Biochemist: Which surface does this nanobody cover? Its target is a RelE/ParE family toxin from a type II toxin-antitoxin system of Methanosarcinales.

Target sequence: MTYRVVTTPRFEKETKVLFKKDPVLFNRFKKAATSIRDNPECGKPLRNVLKGYRRVHVGHFVLIYEIDGDNNIITLVSFTHHDKAY

Starting nanobody: QVQLQESGGGLVQAGGSLRLSCAASGSISSFAAMGWYRQAPGKEREFVATIYYNGNTEYADSVKGRFTISRDNAKNTVYLQMNSLKPEDTAVYYCAVWLSLIPDSEESVDYWGQGTQVTVSS

Predicted structure:
Amino acid sequence: MTYRVVTTPRFEKETKVLFKKDPVLFNRFKKAATSIRDNPECGKPLRNVLKGYRRVHVGHFVLIYEIDGDNNIITLVSFTHHDKAY
Amino acid sequence: QVQLQESGGGLVQAGGSLRLSCAASGSISSFAAMGWYRQAPGKEREFVATIYYNGNTEYADSVKGRFTISRDNAKNTVYLQMNSLKPEDTAVYYCAVWLSLIPDSEESVDYWGQGTQVTVSS
Repeated sequence: MTYRVVTTPRFEKETKVLFKKDPVLFNRFKKAATSIRDNPECGKPLRNVLKGYRRVHVGHFVLIYEIDGDNNIITLVSFTHHDKAY
Repeated sequence: QVQLQESGGGLVQAGGSLRLSCAASGSISSFAAMGWYRQAPGKEREFVATIYYNGNTEYADSVKGRFTISRDNAKNTVYLQMNSLKPEDTAVYYCAVWLSLIPDSEESVDYWGQGTQVTVSS
């Protein structure tokens, strides 16, 4: 079963202008999302208040996501510049 | 559930233009991507174009420069402007909607339209 990679309205609102302005970043993001779909545990687990989430780097940004293994769903939670992540 | 209704197909002479529309209705708050596939008789369904929630687009090489995809998010409607039509564009055109972000195959499509016939005569 292949994981479904879904967003939230908040994630789409945060990223819409950024990805339109920077198609190279959007392509890198799509590759990262595909890698996460195919290997959900590829991201580093987070600790403390963000326990249960994982992260990967996409350029100078951090993509935070969570895995629902029971339903085969990966939810993209946030996409934040490295200097302001966490 | 989401219902998709295509319109705008028909018969046109080679070199002509058509504009397809696909309106989505039902209980859904957002679409990650919307797009079009087509299927000619005796052939496999093939990708035509995709437009993402952020406005970025992708096209099959066979239609680049001739077809333009756009969307109206307020109406949940995707459009395909087809210019400089050729007989090889003859096919049933299917609207496709992805709820997830990875529209990399027809198997990943969440909802299909019923199709609209486009026939391009020489």

Structural biologist: It covers a helical face and the neighbouring strand, using CDR2 and CDR3. Every structure and outcome here is a computational prediction, not a measurement. Numbering is sequential along each chain rather than by an antibody scheme, and all changes are in the binder.

Biochemist: What happens with Y53K in CDR2, plus L99Q and I102L in CDR3?

Structural biologist: That mutant scores far below the start, which remains our template, the best design so far. Originally, Tyr53 lies against the target's Glu12 and Lys16 and hydrogen-bonds to Thr15. Binder Leu99 grazes target Arg4, while Ile102 rests on target Val5, Ala33, Thr34 and Arg37. The mutant has no reliable placement, and no single change can be blamed.

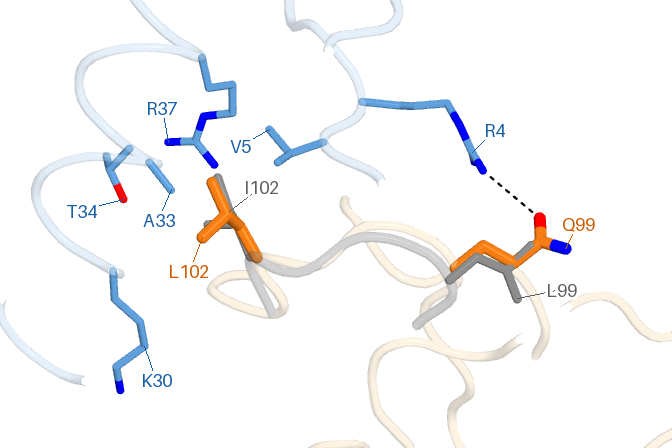
I102L and L99Q near target Arg4, Val5, Ala33 and Arg37, with old side chains gray, new ones orange and target residues blue. Only one of the repeated predictions is pictured each time, with dashes for its possible hydrogen bonds; the text goes by what most predictions agree on, which may be fewer bonds.

Biochemist: What about Y52E in CDR2 with D110E in CDR3?

Structural biologist: The pair is predicted to be very harmful. In the template, Tyr52 leans on target Phe26 and Lys30, and Asp110 forms a salt bridge with target Arg4. No convincing complex emerges afterwards. A carboxylate may be a poor partner for Phe26, though this mutant doesn't separate the changes.

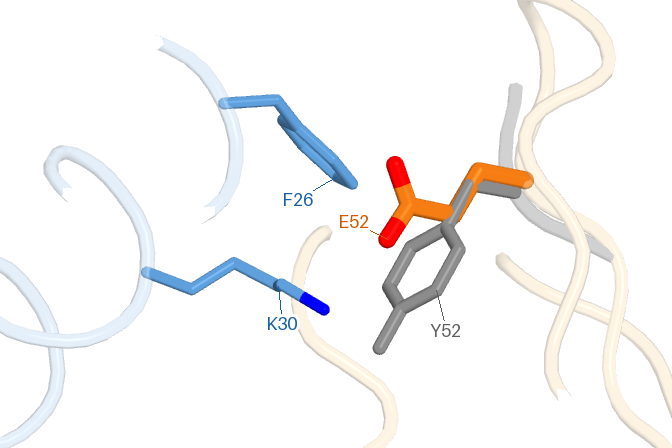
Y52E laid onto the template's pose, beside target Phe26 and Lys30.

Biochemist: And I102L alone?

Structural biologist: It is predicted to improve binding and becomes the template. Leucine keeps the contacts with target Val5, Ala33 and Arg37, dropping Thr34 in this model. Moving the branch away from the backbone may fit better between strand and helix. So the first mutant's trouble probably involves its other changes.

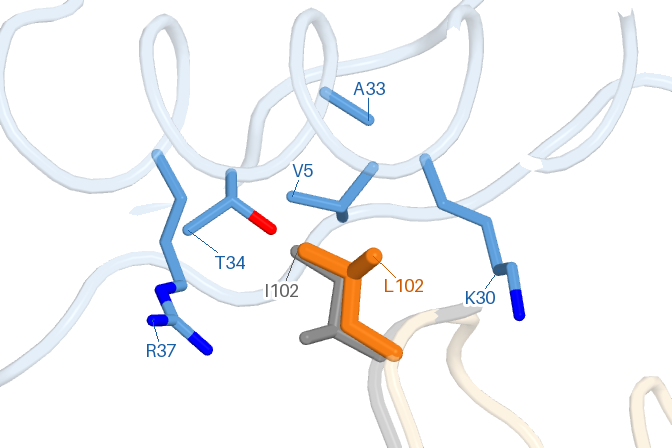
I102L among target Val5, Lys30, Ala33, Thr34 and Arg37.

Biochemist: How does Y53R fare?

Structural biologist: It scores far below the template. Tyrosine's packing against target Glu12 and Lys16 and its bond to Thr15 give way to an uncertain pose. Arginine might seem a match for Glu12, but Lys16 is close too, and a neutral ring probably suits that mixed surface better.

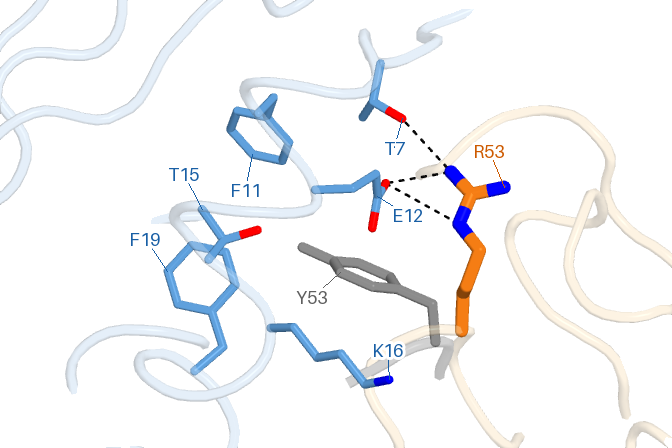
Y53R with target residues including Glu12, Thr15 and Lys16.

Biochemist: What does L101F do in CDR3?

Structural biologist: It is predicted to impair binding. Leucine makes a backbone-to-backbone hydrogen bond with target Val5 and touches Phe29. Phenylalanine keeps both and also reaches target Phe26 and Lys30. Those added contacts don't explain the decline, though the ring may be too bulky to sit comfortably.

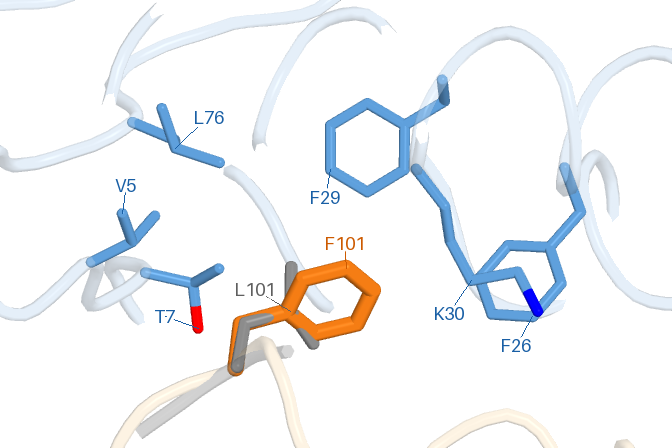
L101F near target Val5, Phe26, Phe29 and Lys30.

Biochemist: Suppose that loop takes W98S, S100D and L101I.

Structural biologist: Together they are predicted to be helpful, and all are carried forward. Trp98 has no consistent partner, whereas Ser98 brushes target Arg4. Asp100 settles against that arginine, which Ser100 only skims. Ile101 retains the backbone bond and target Phe29, adding packing against Val5 and Thr7. Charge complementarity and isoleucine's liking for extended backbones are both plausible reasons, but neither is isolated.

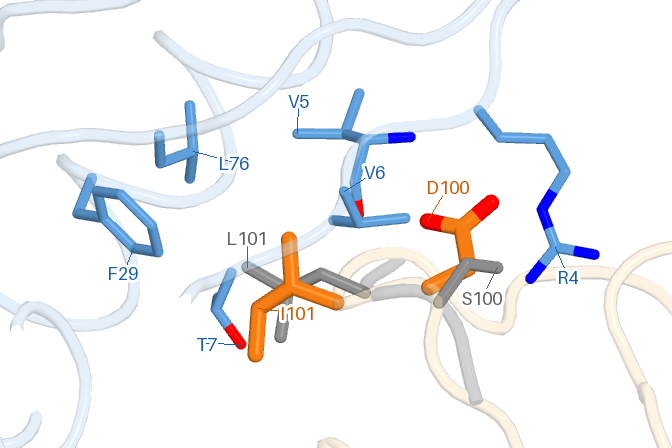
L101I and S100D beside target Arg4, Val5, Thr7 and Phe29.

Biochemist: How about Y52L with L102M?

Structural biologist: This mutant is predicted to impair binding severely. Tyr52 contacts target Phe26 and hydrogen-bonds to Lys30, but Leu52 finds no lasting partner. Met102 keeps most of leucine's neighbours, except target Lys30. The nanobody shifts: its Tyr53 loses its contacts, while its Ser29 and Phe31 meet the target around Thr7, Phe11 and Glu12. Tyr52 may help position CDR2, although methionine could contribute to the shift.

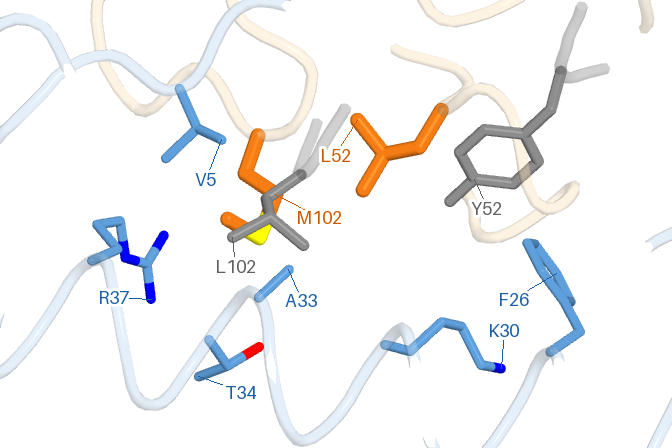
L102M and Y52L with target Val5, Phe26, Lys30 and Arg37.

Biochemist: And S30K in CDR1 with L99Q?

Structural biologist: They are predicted to be harmless, without a gain, so the template stays. Before and after, binder position 30 only grazes target Glu12, and position 99 skims the strand from Arg4 to Thr7. Such light contact may explain the tolerance. It also makes Y53K the likeliest culprit in the first mutant.

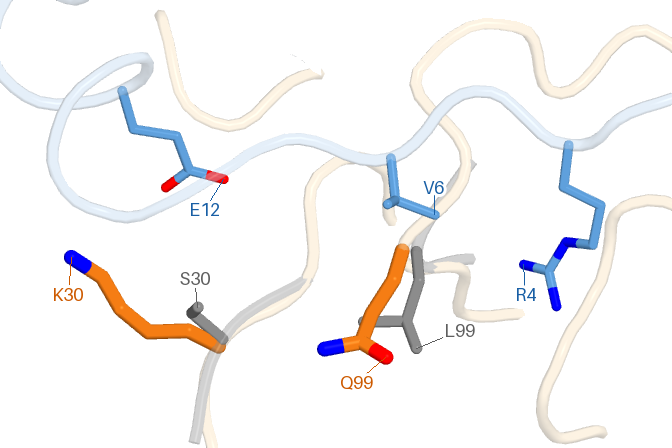
L99Q and S30K near target Arg4, Val6 and Glu12.

Biochemist: What comes of Y53F and N56E in CDR2, with D104R in CDR3?

Structural biologist: The combination scores far below the template. Phe53 leaves tyrosine's site around target Thr15 for Phe26. Asn56 hydrogen-bonds to the backbone of target Phe19 and rests on Phe26, whereas Glu56 merely brushes Phe26 and Lys30. Asp104's salt bridge to target Arg37 disappears, with Arg104 bonding to target Thr2 instead. Each change removes a polar interaction, so any could matter.

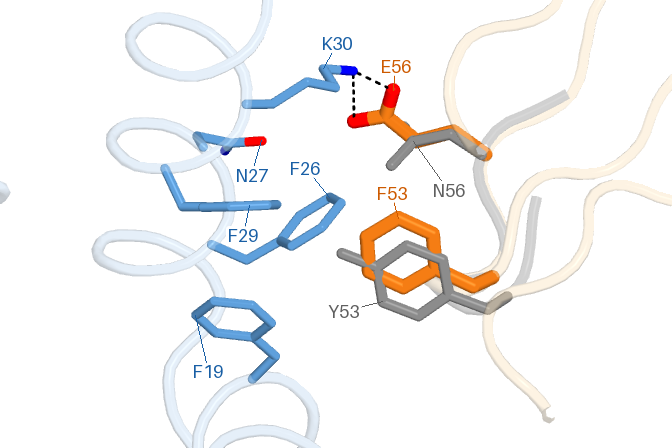
Y53F and N56E, with the old binder laid onto the new pose, near target Phe19, Phe26 and Lys30.

Biochemist: What about N56I by itself?

Structural biologist: It is predicted to be harmful. Isoleucine lies against target Phe19, Lys20 and Phe26, but cannot supply asparagine's hydrogen bond to the Phe19 backbone. Binder Asn54 also loses touch with Phe26. Hydrophobic contact apparently doesn't make up for the amide.

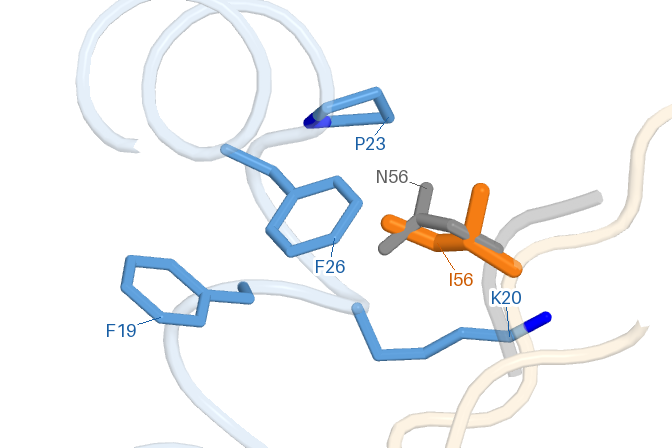
N56I among target Phe19, Lys20, Pro23 and Phe26.

Biochemist: And D110E on its own?

Structural biologist: That scores below the template. Either acid forms the salt bridge with target Arg4, and binder Asp100 even gains packing and a hydrogen bond with target Val5. The contacts don't account for the result; perhaps the longer side chain is harder to hold in place.

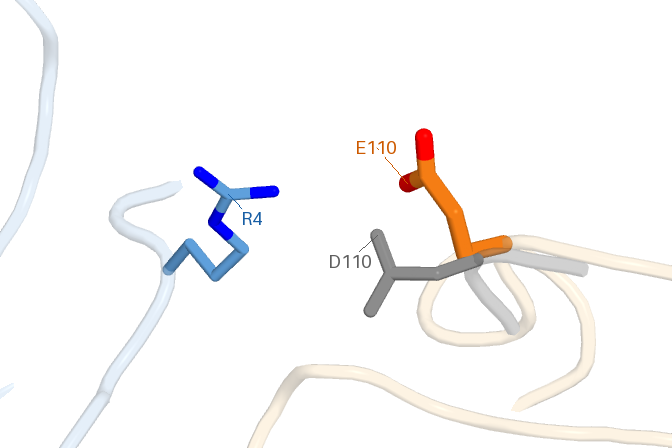
D110E beside target Arg4.

Biochemist: Where does A32P in CDR1 with L99Y land?

Structural biologist: It scores above the template and replaces it. Like their predecessors, Pro32 only skirts target Thr7 and Glu12, and Tyr99 the strand from Arg4 to Thr7. Elsewhere, binder Ser98 gains a hydrogen bond to target Arg4, and Asp100 one to the target's Val5 backbone, while Tyr52 loses its bond to target Lys30. The benefit may come indirectly through loop shape, and neither change can claim it alone.

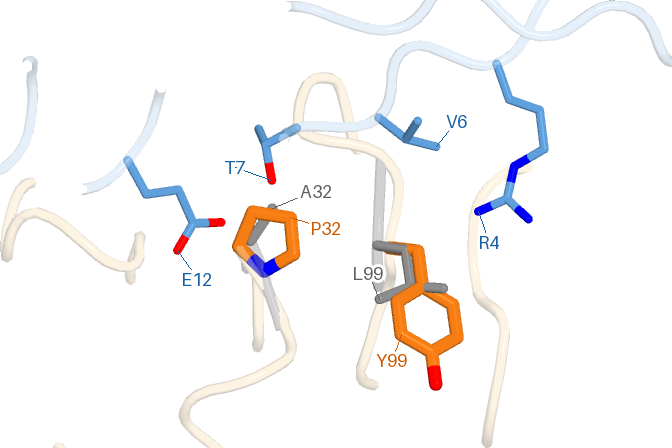
L99Y and A32P near target Arg4, Val6, Thr7 and Glu12.

Biochemist: What does N54S do in CDR2?

Structural biologist: It is predicted to be neutral and isn't kept. Asparagine touches target Lys16, Phe19 and Phe26, while serine reaches only Lys16. Neighbours may compensate: binder Gly55 gains a backbone hydrogen bond to target Lys20, and Tyr52 and Asn56 add packing against target Lys30 and Phe19, respectively.

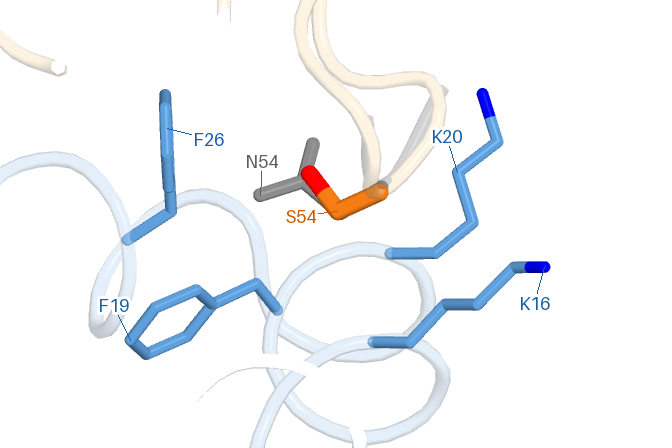
N54S with target Lys16, Phe19, Lys20 and Phe26.

Biochemist: Consider D100R, I101P and S108A, all in CDR3.

Structural biologist: They are predicted to impair binding greatly, leaving no trustworthy pose. In the template, Asp100 pairs with target Arg4, Ser108's backbone bonds to that arginine, and Ile101's backbone bonds to target Val5. Arg100 would bring like charges together, and proline lacks a backbone NH. Either could disrupt this region, though the effects aren't separated.

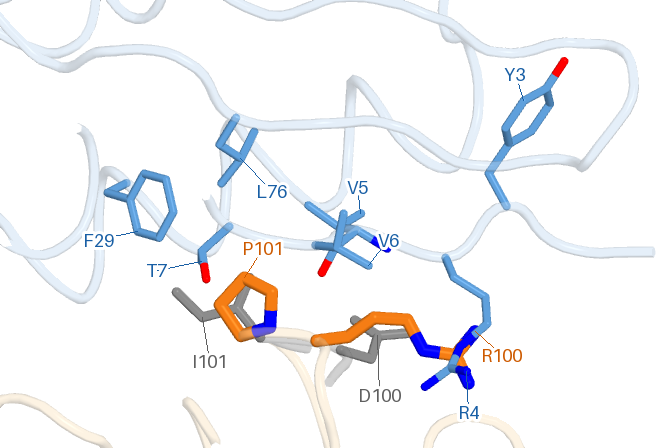
I101P and D100R laid onto the template's pose, near target Arg4, Val5, Thr7 and Phe29.

Biochemist: How does L102H compare?

Structural biologist: It is predicted to be very harmful. Leucine nestles among target Val5, Lys30, Ala33, Thr34 and Arg37, but the histidine mutant cannot be placed with confidence. A polar ring probably suits neither the small nonpolar residues there nor the hydrocarbon stems of lysine and arginine.

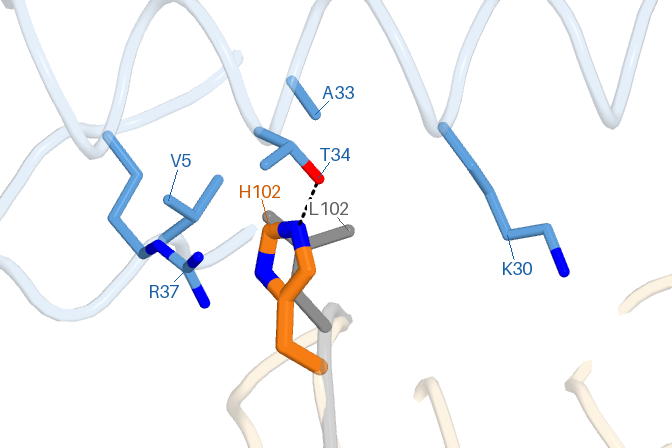
L102H among target Val5, Lys30, Ala33, Thr34 and Arg37.

Biochemist: And G55I in CDR2 with S108V?

Structural biologist: This pair scores below the template. Gly55 lightly touches target Lys20, whereas Ile55 has no stable contact. Val108 keeps the backbone bond to target Arg4 and adds packing there, but binder Ser98 loses its bond to that arginine. Either that loss or the loss of glycine's backbone freedom might be responsible.

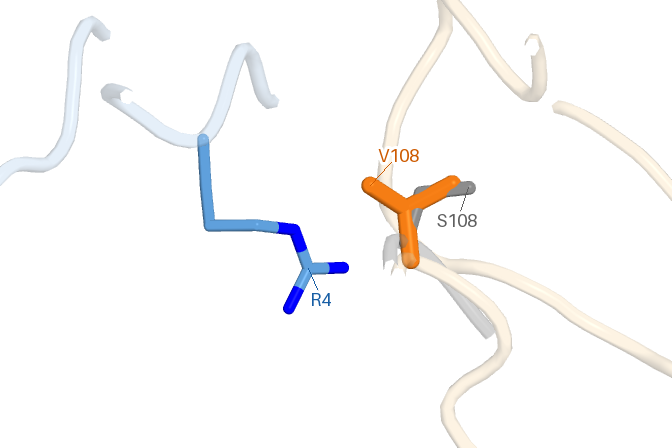
S108V beside target Arg4.

Biochemist: Which design is best overall?

Structural biologist: The one carrying A32P, W98S, L99Y, S100D, L101I and I102L. It scores far above the start, with a confidently predicted interface.

Its sequence: QVQLQESGGGLVQAGGSLRLSCAASGSISSFPAMGWYRQAPGKEREFVATIYYNGNTEYADSVKGRFTISRDNAKNTVYLQMNSLKPEDTAVYYCAVSYDILPDSEESVDYWGQGTQVTVSS

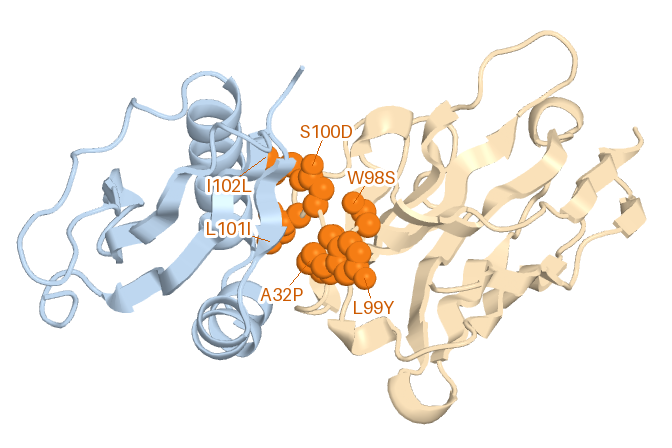
The whole final complex, with the target pale blue, the binder pale orange and side chains that differ from the start as orange spheres.

Biochemist: So what does this target want from a binder?

Structural biologist: In CDR3, the predictions favor medium-sized aliphatic side chains flanked by acids. Binder Ile101 pairs its backbone with target Val5 and touches Phe29, while Leu102 sits by target Ala33. Binder Asp100 and Asp110 engage target Arg4, and Asp104 meets target Arg37.

In CDR2, they favor Tyr52 against target Phe26, Tyr53 bonding to target Thr15, and Asn56 bonding to the target's Phe19 backbone. Binder Glu58, never varied, forms a salt bridge with target Lys30. Binder positions 30, 54 and 99 allow some variation.

As single changes, the predictions argue against arginine at 53, isoleucine at 56, phenylalanine at 101, histidine at 102 and glutamate at 110. From combined changes, and so less certainly, they also discourage replacing Tyr52 or Gly55, putting proline at 101, or reversing the charge of the CDR3 acids.